A protein surface that mixes greasy side chains with charged groups and exposed backbone poses a double problem: a binder has to cover the nonpolar parts while leaving the polar ones with hydrogen-bond partners. Here the surface belongs to a BED-type domain-containing protein from the mussel Dreissena polymorpha, and the binder is a nanobody. All structures and changes in binding come from computational prediction, and none has been measured at the bench.

Target sequence: MKFLPVGYNTQDLEKQAKNKWRWQWLSECDSKGMKWTDWLKKIDVCGVAYCTFCGKTINYKSNGKKALKLHCEDGNHQKIANVVKTNSVSSILAI

Starting nanobody: QVQLVESGGGVVQAGGSLRLSCAASGSDSEIPLMAWYRQAPGNVRRLVAAIVILGGYTNYEDSVRGRFTISRDNAENTVSLQMNSLKPEDTAIYYCNVFYRRQGSSSILDSWGQGTQVTVSS

The predicted pose of the binder on its target:
Amino acid sequence: MKFLPVGYNTQDLEKQAKNKWRWQWLSECDSKGMKWTDWLKKIDVCGVAYCTFCGKTINYKSNGKKALKLHCEDGNHQKIANVVKTNSVSSILAI
Amino acid sequence: QVQLVESGGGVVQAGGSLRLSCAASGSDSEIPLMAWYRQAPGNVRRLVAAIVILGGYTNYEDSVRGRFTISRDNAENTVSLQMNSLKPEDTAIYYCNVFYRRQGSSSILDSWGQGTQVTVSS
Repeated sequence: MKFLPVGYNTQDLEKQAKNKWRWQWLSECDSKGMKWTDWLKKIDVCGVAYCTFCGKTINYKSNGKKALKLHCEDGNHQKIANVVKTNSVSSILAI
Repeated sequence: QVQLVESGGGVVQAGGSLRLSCAASGSDSEIPLMAWYRQAPGNVRRLVAAIVILGGYTNYEDSVRGRFTISRDNAENTVSLQMNSLKPEDTAIYYCNVFYRRQGSSSILDSWGQGTQVTVSS
């Protein structure tokens, strides 16, 4: 698995994907202000991205950006995002 | 289940340095995040530093920023906390914490070390 640098030309890699990778997706923020670029990476696999917070792939072939948004809002993702973004006492108690 | 082995605590004079280490071992699990927490007597356990293992994203408590560095060591699934310019206020029990995901699961679980004492004297 290899992380692609921002702006890499993915045209050949993604030619078989129903929903193609868009670098503009990295500009999104979740409802708590965490930027997608902080956890979301494009890898050298067609229709697949990687979440560095959860240590897992996200397949966006069928649902595109929606798959990334659903992953971002998932409780497991948010549990890790809360640790890496905040020093709050509530994060300690939730664990 | 992931098991943690902590080392590197001790007693040091103010202005000194210590390096804490935490090695994670266990069955087929992905470990996306490792962290250090600390707990002073009579206080709640608070985050000190966290590192996302792949990609290296880090977070620090404001009071330690610029003095402490969390890093992944060359050893697999091992992280260190380099603590420089130590102050008496840094005196606490330091706990290693990991978030992990078992192979085939979507659930994120956590595990804690036993803690290591850091004492900073004037």

Residues are numbered sequentially along each chain, without an antibody scheme. The target presents a helix bearing Asn76, Lys79, Ile80, Val83 and Val84, a loop from Thr52 to Cys54 leading into Gly55, and nearby Tyr50 and Asp38. The nanobody meets these mainly through its binding loops, CDR1, CDR2 and CDR3. Each candidate is built on and compared with the template, the best design so far, and every mutation is in the nanobody.

Leu33Trp, in CDR1, is predicted to destabilize the complex severely. The leucine rests against Ile80 and Val83 on the target helix, whereas with tryptophan no reliable binding arrangement emerges. The indole is probably too bulky for this spot.

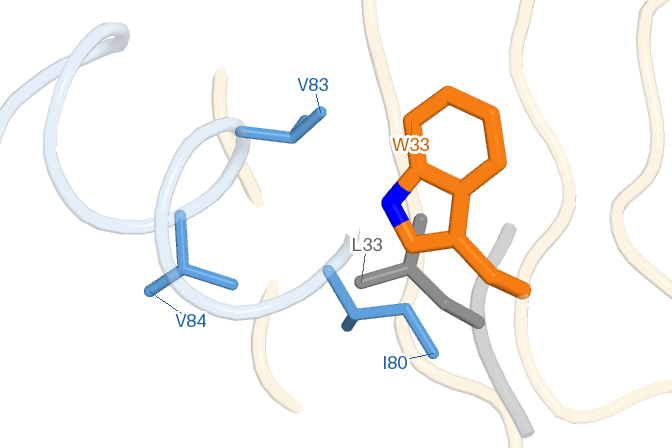
Leu33Trp beside target Ile80, Val83 and Val84, with the old side chain in gray, the new one in orange and target residues in blue. Only one of the repeated predictions is pictured each time, with dashes for its possible hydrogen bonds; the text follows the consensus of the predictions, so the two can differ.

Glu30Thr, also in CDR1, gives a better predicted binder and becomes the template. Glutamate and threonine alike only graze target Gly55. The mutation removes a negative charge and adds a β-branched side chain, but the contacts do not explain the gain.

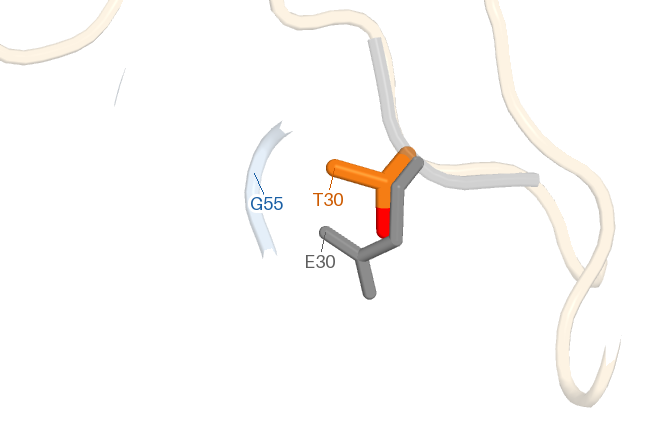
Glu30Thr near target Gly55.

With Val52Ser in CDR2, the candidate is a much poorer predicted binder. Valine lies against target Thr52 and Phe53, while serine only brushes Thr52. Binder Pro32 also loses Phe53, although binder Tyr57 picks it up. A small hydroxyl side chain seems a weak substitute for valine's methyl groups beside an aromatic ring.

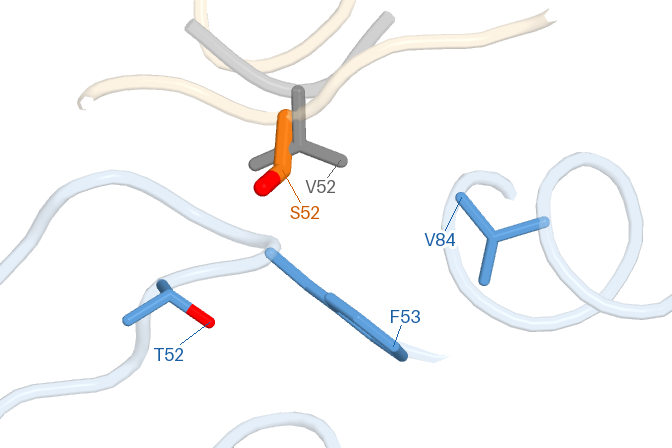
Val52Ser with target Thr52, Phe53 and Val84.

Pairing Leu33Ala with Phe99Ser in CDR3 is predicted to destabilize the complex greatly. Both original side chains cover target Ile80 and Val83, and the phenylalanine reaches Lys79 too. Without them the nanobody cannot be placed with confidence. Loss of nonpolar cover over the helix is the likely cause, though the share of each mutation is unknown.

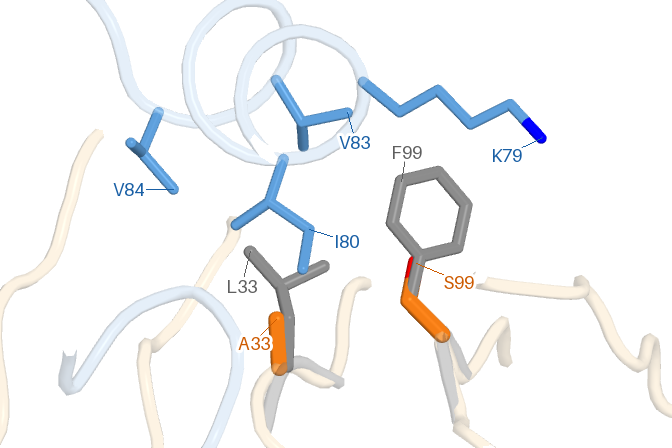
Leu33Ala and Phe99Ser laid onto the earlier design's pose, with target Lys79, Ile80, Val83 and Val84.

Phe99Ile makes a poorer predicted binder. Of target Lys79, Ile80 and Val83, which the ring touches, isoleucine keeps only Ile80. Binder Pro32 and Leu33 also slip off Ile80, and binder Ile108 loses its backbone hydrogen bond to target Asn76. Hydrophobicity alone appears insufficient here, and the reach of a flat ring may matter.

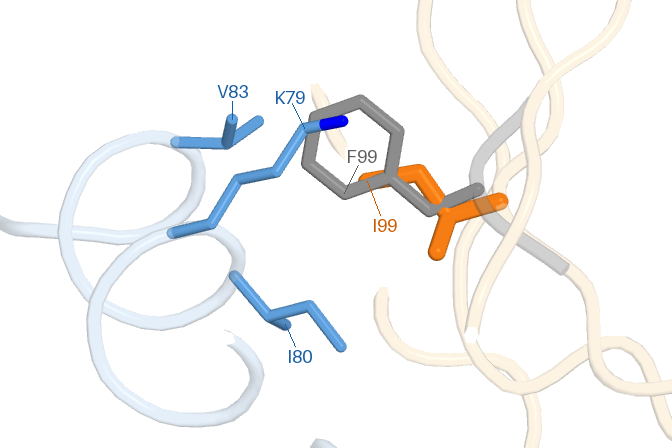
Phe99Ile against target Lys79, Ile80 and Val83.

Ser107Arg, in CDR3, leaves the predicted stability of the complex about unchanged, and the template keeps serine. Either residue makes only glancing contact with target Asn76, which suggests that this side chain has little part in the interface.

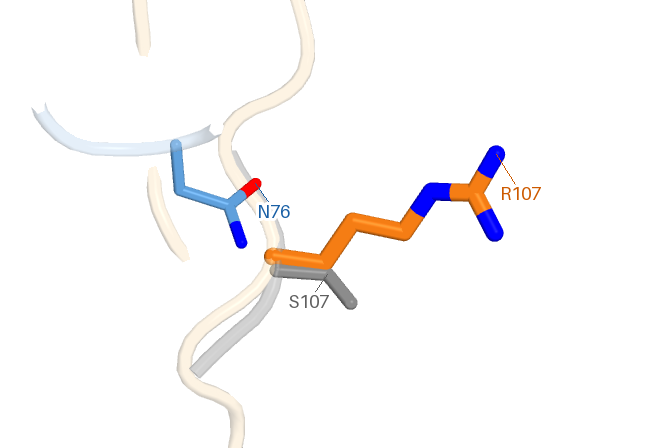
Ser107Arg near target Asn76.

The CDR3 pair Arg101Gln and Ser106Thr is predicted to destabilize the complex. Arginine hydrogen-bonds to the backbone of target Cys54 and Gly55, while the shorter, neutral glutamine finds no lasting partner. Threonine preserves the bond from the backbone of residue 106 to target Asn76. Elsewhere, binder Pro32 loses target Phe53 and Cys54, and binder Leu33 loses Ile80. The missing arginine is the more plausible cause, but neither mutation is tested alone.

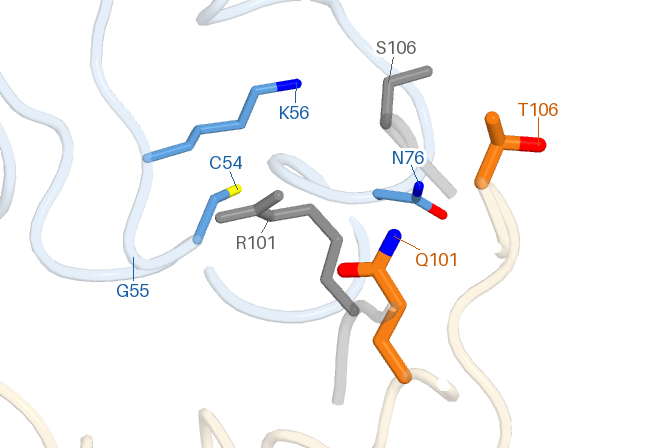
Arg101Gln and Ser106Thr with target Cys54, Gly55, Lys56 and Asn76.

Thr30Gly yields a far poorer predicted binder. The faint touch on target Gly55 disappears, binder Pro32 leaves target Phe53, and binder Val52 leaves target Thr52, although binder Leu33 gains Val84. Since neither glutamate nor threonine makes much contact, position 30 may act through the shape of CDR1, which glycine would loosen.

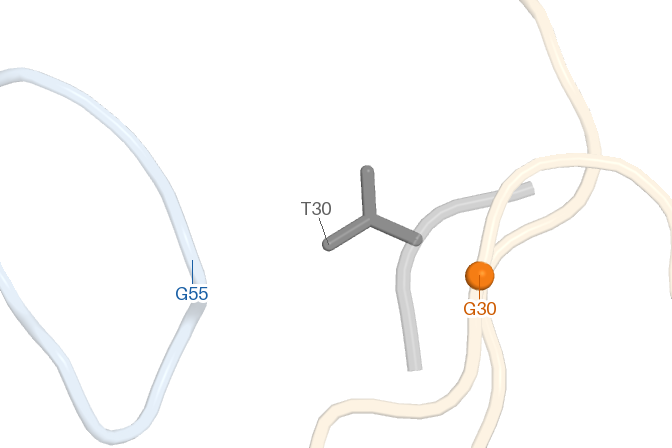
Thr30Gly near target Gly55.

Pro32Leu, in CDR1, is predicted to stabilize the complex and is carried forward. Proline touches target Phe53, Cys54 and Ile80, and leucine retains only Cys54. Its neighbors adjust, however: binder Leu33 gains target Val84, binder Ile108 gains Cys54, and binder Leu54 takes over target Thr52 from binder Val52. The benefit may lie in how the surrounding side chains settle around leucine.

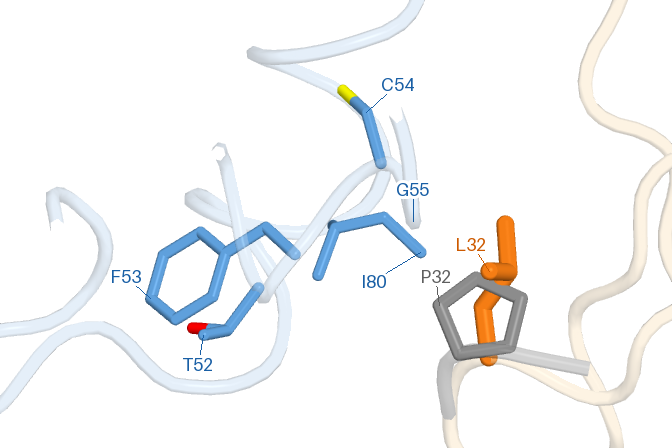
Pro32Leu with target Thr52, Phe53, Cys54, Gly55 and Ile80.

Ile108Glu in CDR3 produces a much poorer predicted binder. Isoleucine nestles among target Cys54, Asn76, Lys79 and Ile80, and its backbone hydrogen-bonds to Asn76 and Lys79. Glutamate touches and bonds with Asn76 only, forming no salt bridge to the lysine. Binder Ser106 loses its bond to Asn76 as well, and binder Tyr57 its bond to target Asp38. A carboxylate probably fits badly in this largely nonpolar niche.

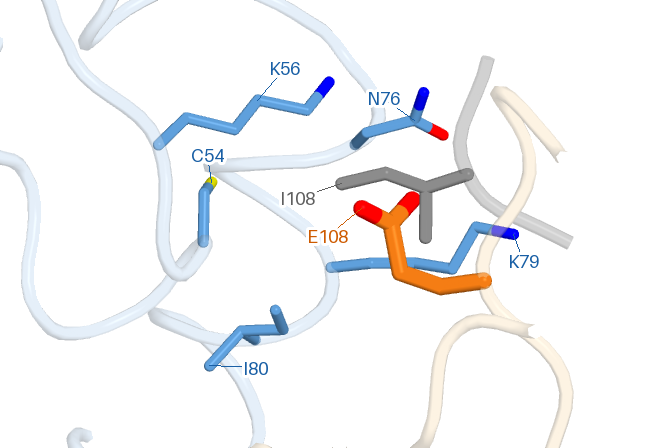
Ile108Glu among target Cys54, Lys56, Asn76, Lys79 and Ile80.

Together, Leu32Gly and Ser106Gln are predicted to destabilize the complex sharply. In the template, the leucine covers target Cys54 and the serine's backbone bonds to target Asn76. The candidate has no dependable docked structure. Glycine removes a side chain and may slacken CDR1, while glutamine adds bulk in CDR3, and either or both could be responsible.

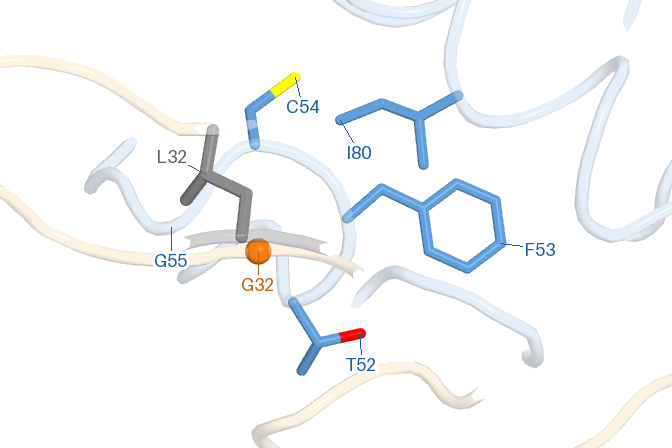
Leu32Gly with target Thr52, Phe53, Cys54, Gly55 and Ile80.

Ala35Phe, at the end of CDR1, is a far poorer predicted binder. Alanine scarcely reaches target Val83, and phenylalanine presses against it, but the whole nanobody shifts. Binder Leu33 loses Val83 and Val84, and binder Leu54 loses target Thr52, while framework Leu47 meets target Asn87. The ring seems to act as a wedge, making its own contact at the expense of others.

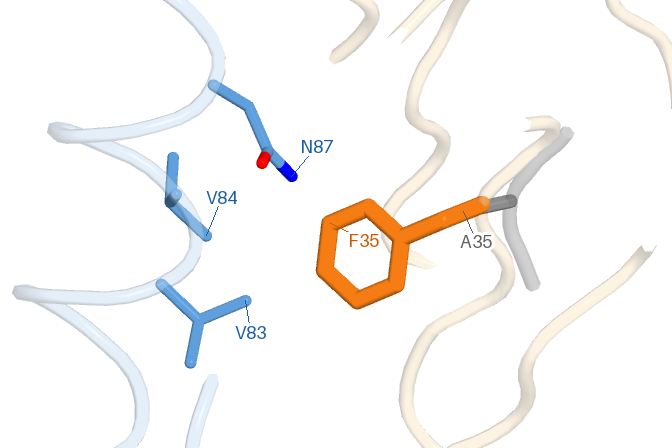
Ala35Phe with target Val83, Val84 and Asn87, the old binder laid onto the new pose.

For Leu32Trp, the prediction is a strongly destabilized complex. Where leucine touches only target Cys54, tryptophan spreads over Phe53, Cys54, Gly55 and Ile80 and hydrogen-bonds to the Phe53 backbone. The nanobody moves, however, separating binder Leu33 from Ile80 and binder Leu54 from target Thr52, and breaking the bond between binder Tyr57 and target Asp38. The new contacts apparently fail to repay the cost of accommodating the indole.

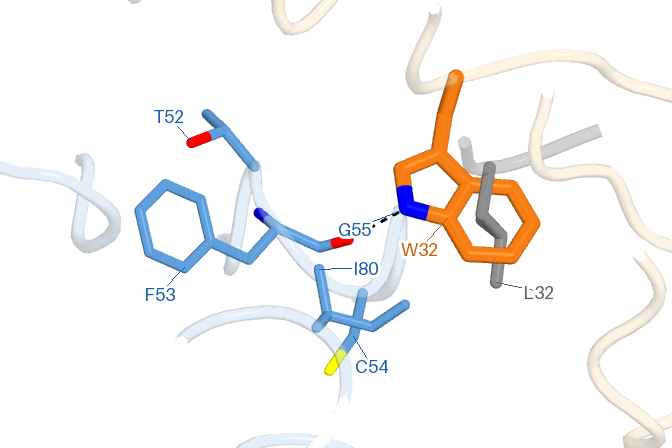
Leu32Trp against target Thr52, Phe53, Cys54, Gly55 and Ile80.

Val52Leu gives a poorer predicted binder. Both side chains sit against target Phe53, but with leucine, binder Tyr57 loses contact with target Asp38 and binder Leu33 with Val84. Taken with the serine result, this suggests a space that suits a nonpolar group of about valine's size.

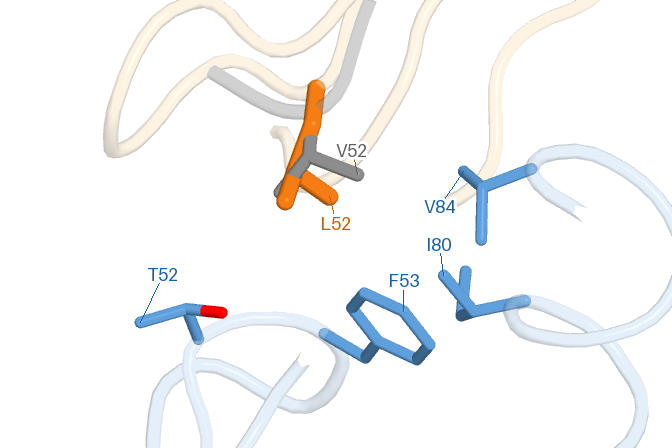
Val52Leu with target Thr52, Phe53, Ile80 and Val84.

Gly55Ser in CDR2, combined with Phe99Tyr, is predicted to stabilize the complex, and both mutations enter the template. The binder's glycine has no persistent contact, whereas serine rests on target Thr52. Tyrosine covers target Ile80 and Val83 as phenylalanine does, preserving the ring that isoleucine and serine lack. The added contact may help, but the gain cannot be assigned to either mutation.

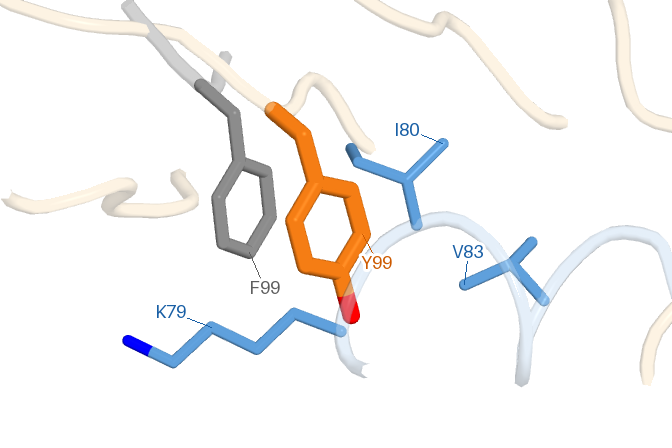
Phe99Tyr against target Lys79, Ile80 and Val83.

Tyr57Leu, in CDR2, makes a better predicted binder and is kept. Tyrosine lies against target Asp38 and Val84 and hydrogen-bonds to the aspartate. Leucine gives up that bond, still touches both residues and adds target Phe53. A closer nonpolar fit between Phe53 and Val84 may be worth more than a hydrogen bond that water could also supply.

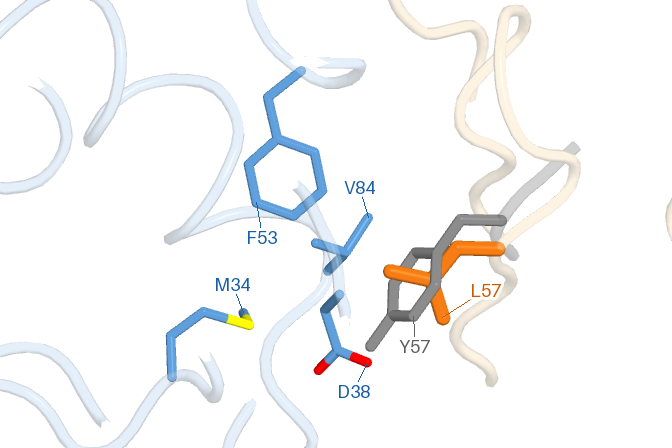
Tyr57Leu among target Met34, Asp38, Phe53 and Val84.

Leu32Phe is predicted to destabilize the complex. The ring keeps leucine's contact with target Cys54 and extends to target Gly55, so lost contacts do not account for the result. As with tryptophan, an aromatic side chain may be too large or rigid for this position.

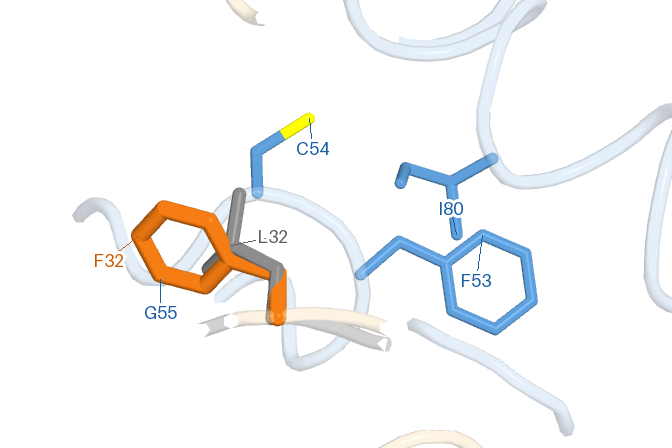
Leu32Phe with target Phe53, Cys54, Gly55 and Ile80.

With Ile108Val, the candidate is about as good a predicted binder as the template, which retains isoleucine. Valine loses target Cys54 but maintains the packing against Asn76, Lys79 and Ile80 and the backbone bonds to Asn76 and Lys79. Binder Leu32 also gains target Ile80. Unlike glutamate, a slightly smaller branched hydrocarbon seems to preserve what matters here.

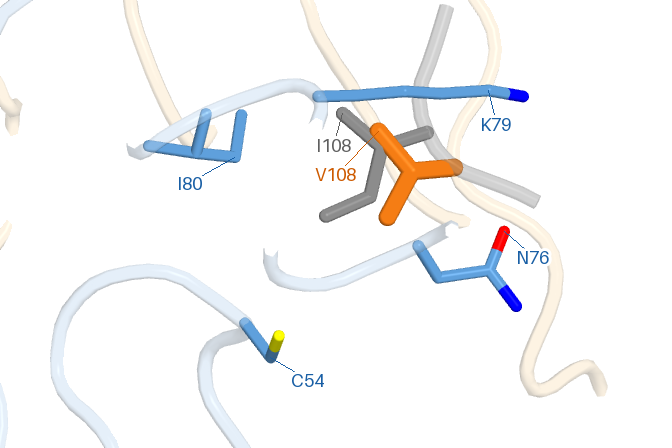
Ile108Val among target Cys54, Asn76, Lys79 and Ile80.

The best design overall carries Glu30Thr, Pro32Leu, Gly55Ser, Tyr57Leu and Phe99Tyr. It is a far better predicted binder than the starting nanobody, and its interface is modelled with confidence.

Final nanobody: QVQLVESGGGVVQAGGSLRLSCAASGSDSTILLMAWYRQAPGNVRRLVAAIVILSGLTNYEDSVRGRFTISRDNAENTVSLQMNSLKPEDTAIYYCNVYYRRQGSSSILDSWGQGTQVTVSS

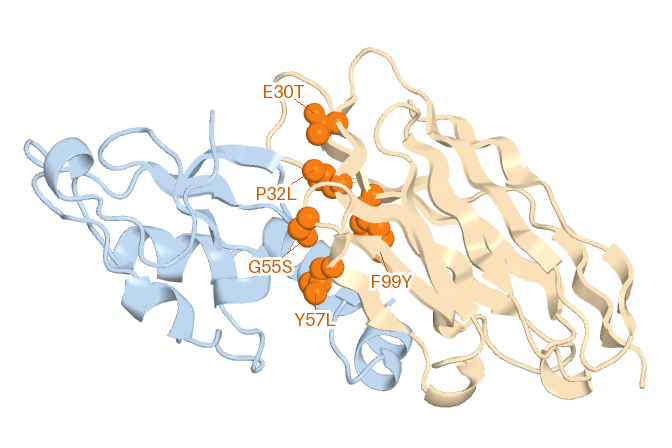
The whole final complex, with the target in pale blue, the binder in pale orange and side chains that differ from the start as orange spheres.

For this target, the predictions favor nonpolar side chains of well-matched size, bordered by hydrogen bonds involving the backbone. On the target helix, Ile80 and Val83 are best covered by leucine at binder position 33 and an aromatic ring at 99, with isoleucine or valine at 108 lying against Lys79 and Ile80. Along the target loop, the preferred binder residues are Leu32 on Cys54, Val52 on Phe53, and Leu57 spanning Phe53 and Val84. Binder Leu54 and Ser55 complete the cover of target Thr52.

The favored design also keeps its polar anchors. Binder Arg101 bonds to the backbone of target Cys54 and Gly55, and binder Asn59 to that of target Val83 and Lys85. The binder backbone at 106 and 108 engages target Asn76, with 108 reaching Lys79 too. Threonine is preferred at binder position 30 despite minimal contact, while 107 accepts serine or arginine.

Within the binder, the predictions argue against aromatic bulk at 32, 33 and 35, serine or leucine at 52, a negative charge at 108, glycine at 30, and stripping down the side chains that cover the target helix. They favor a residue that lets its neighbors stay seated over one that merely makes more contacts of its own.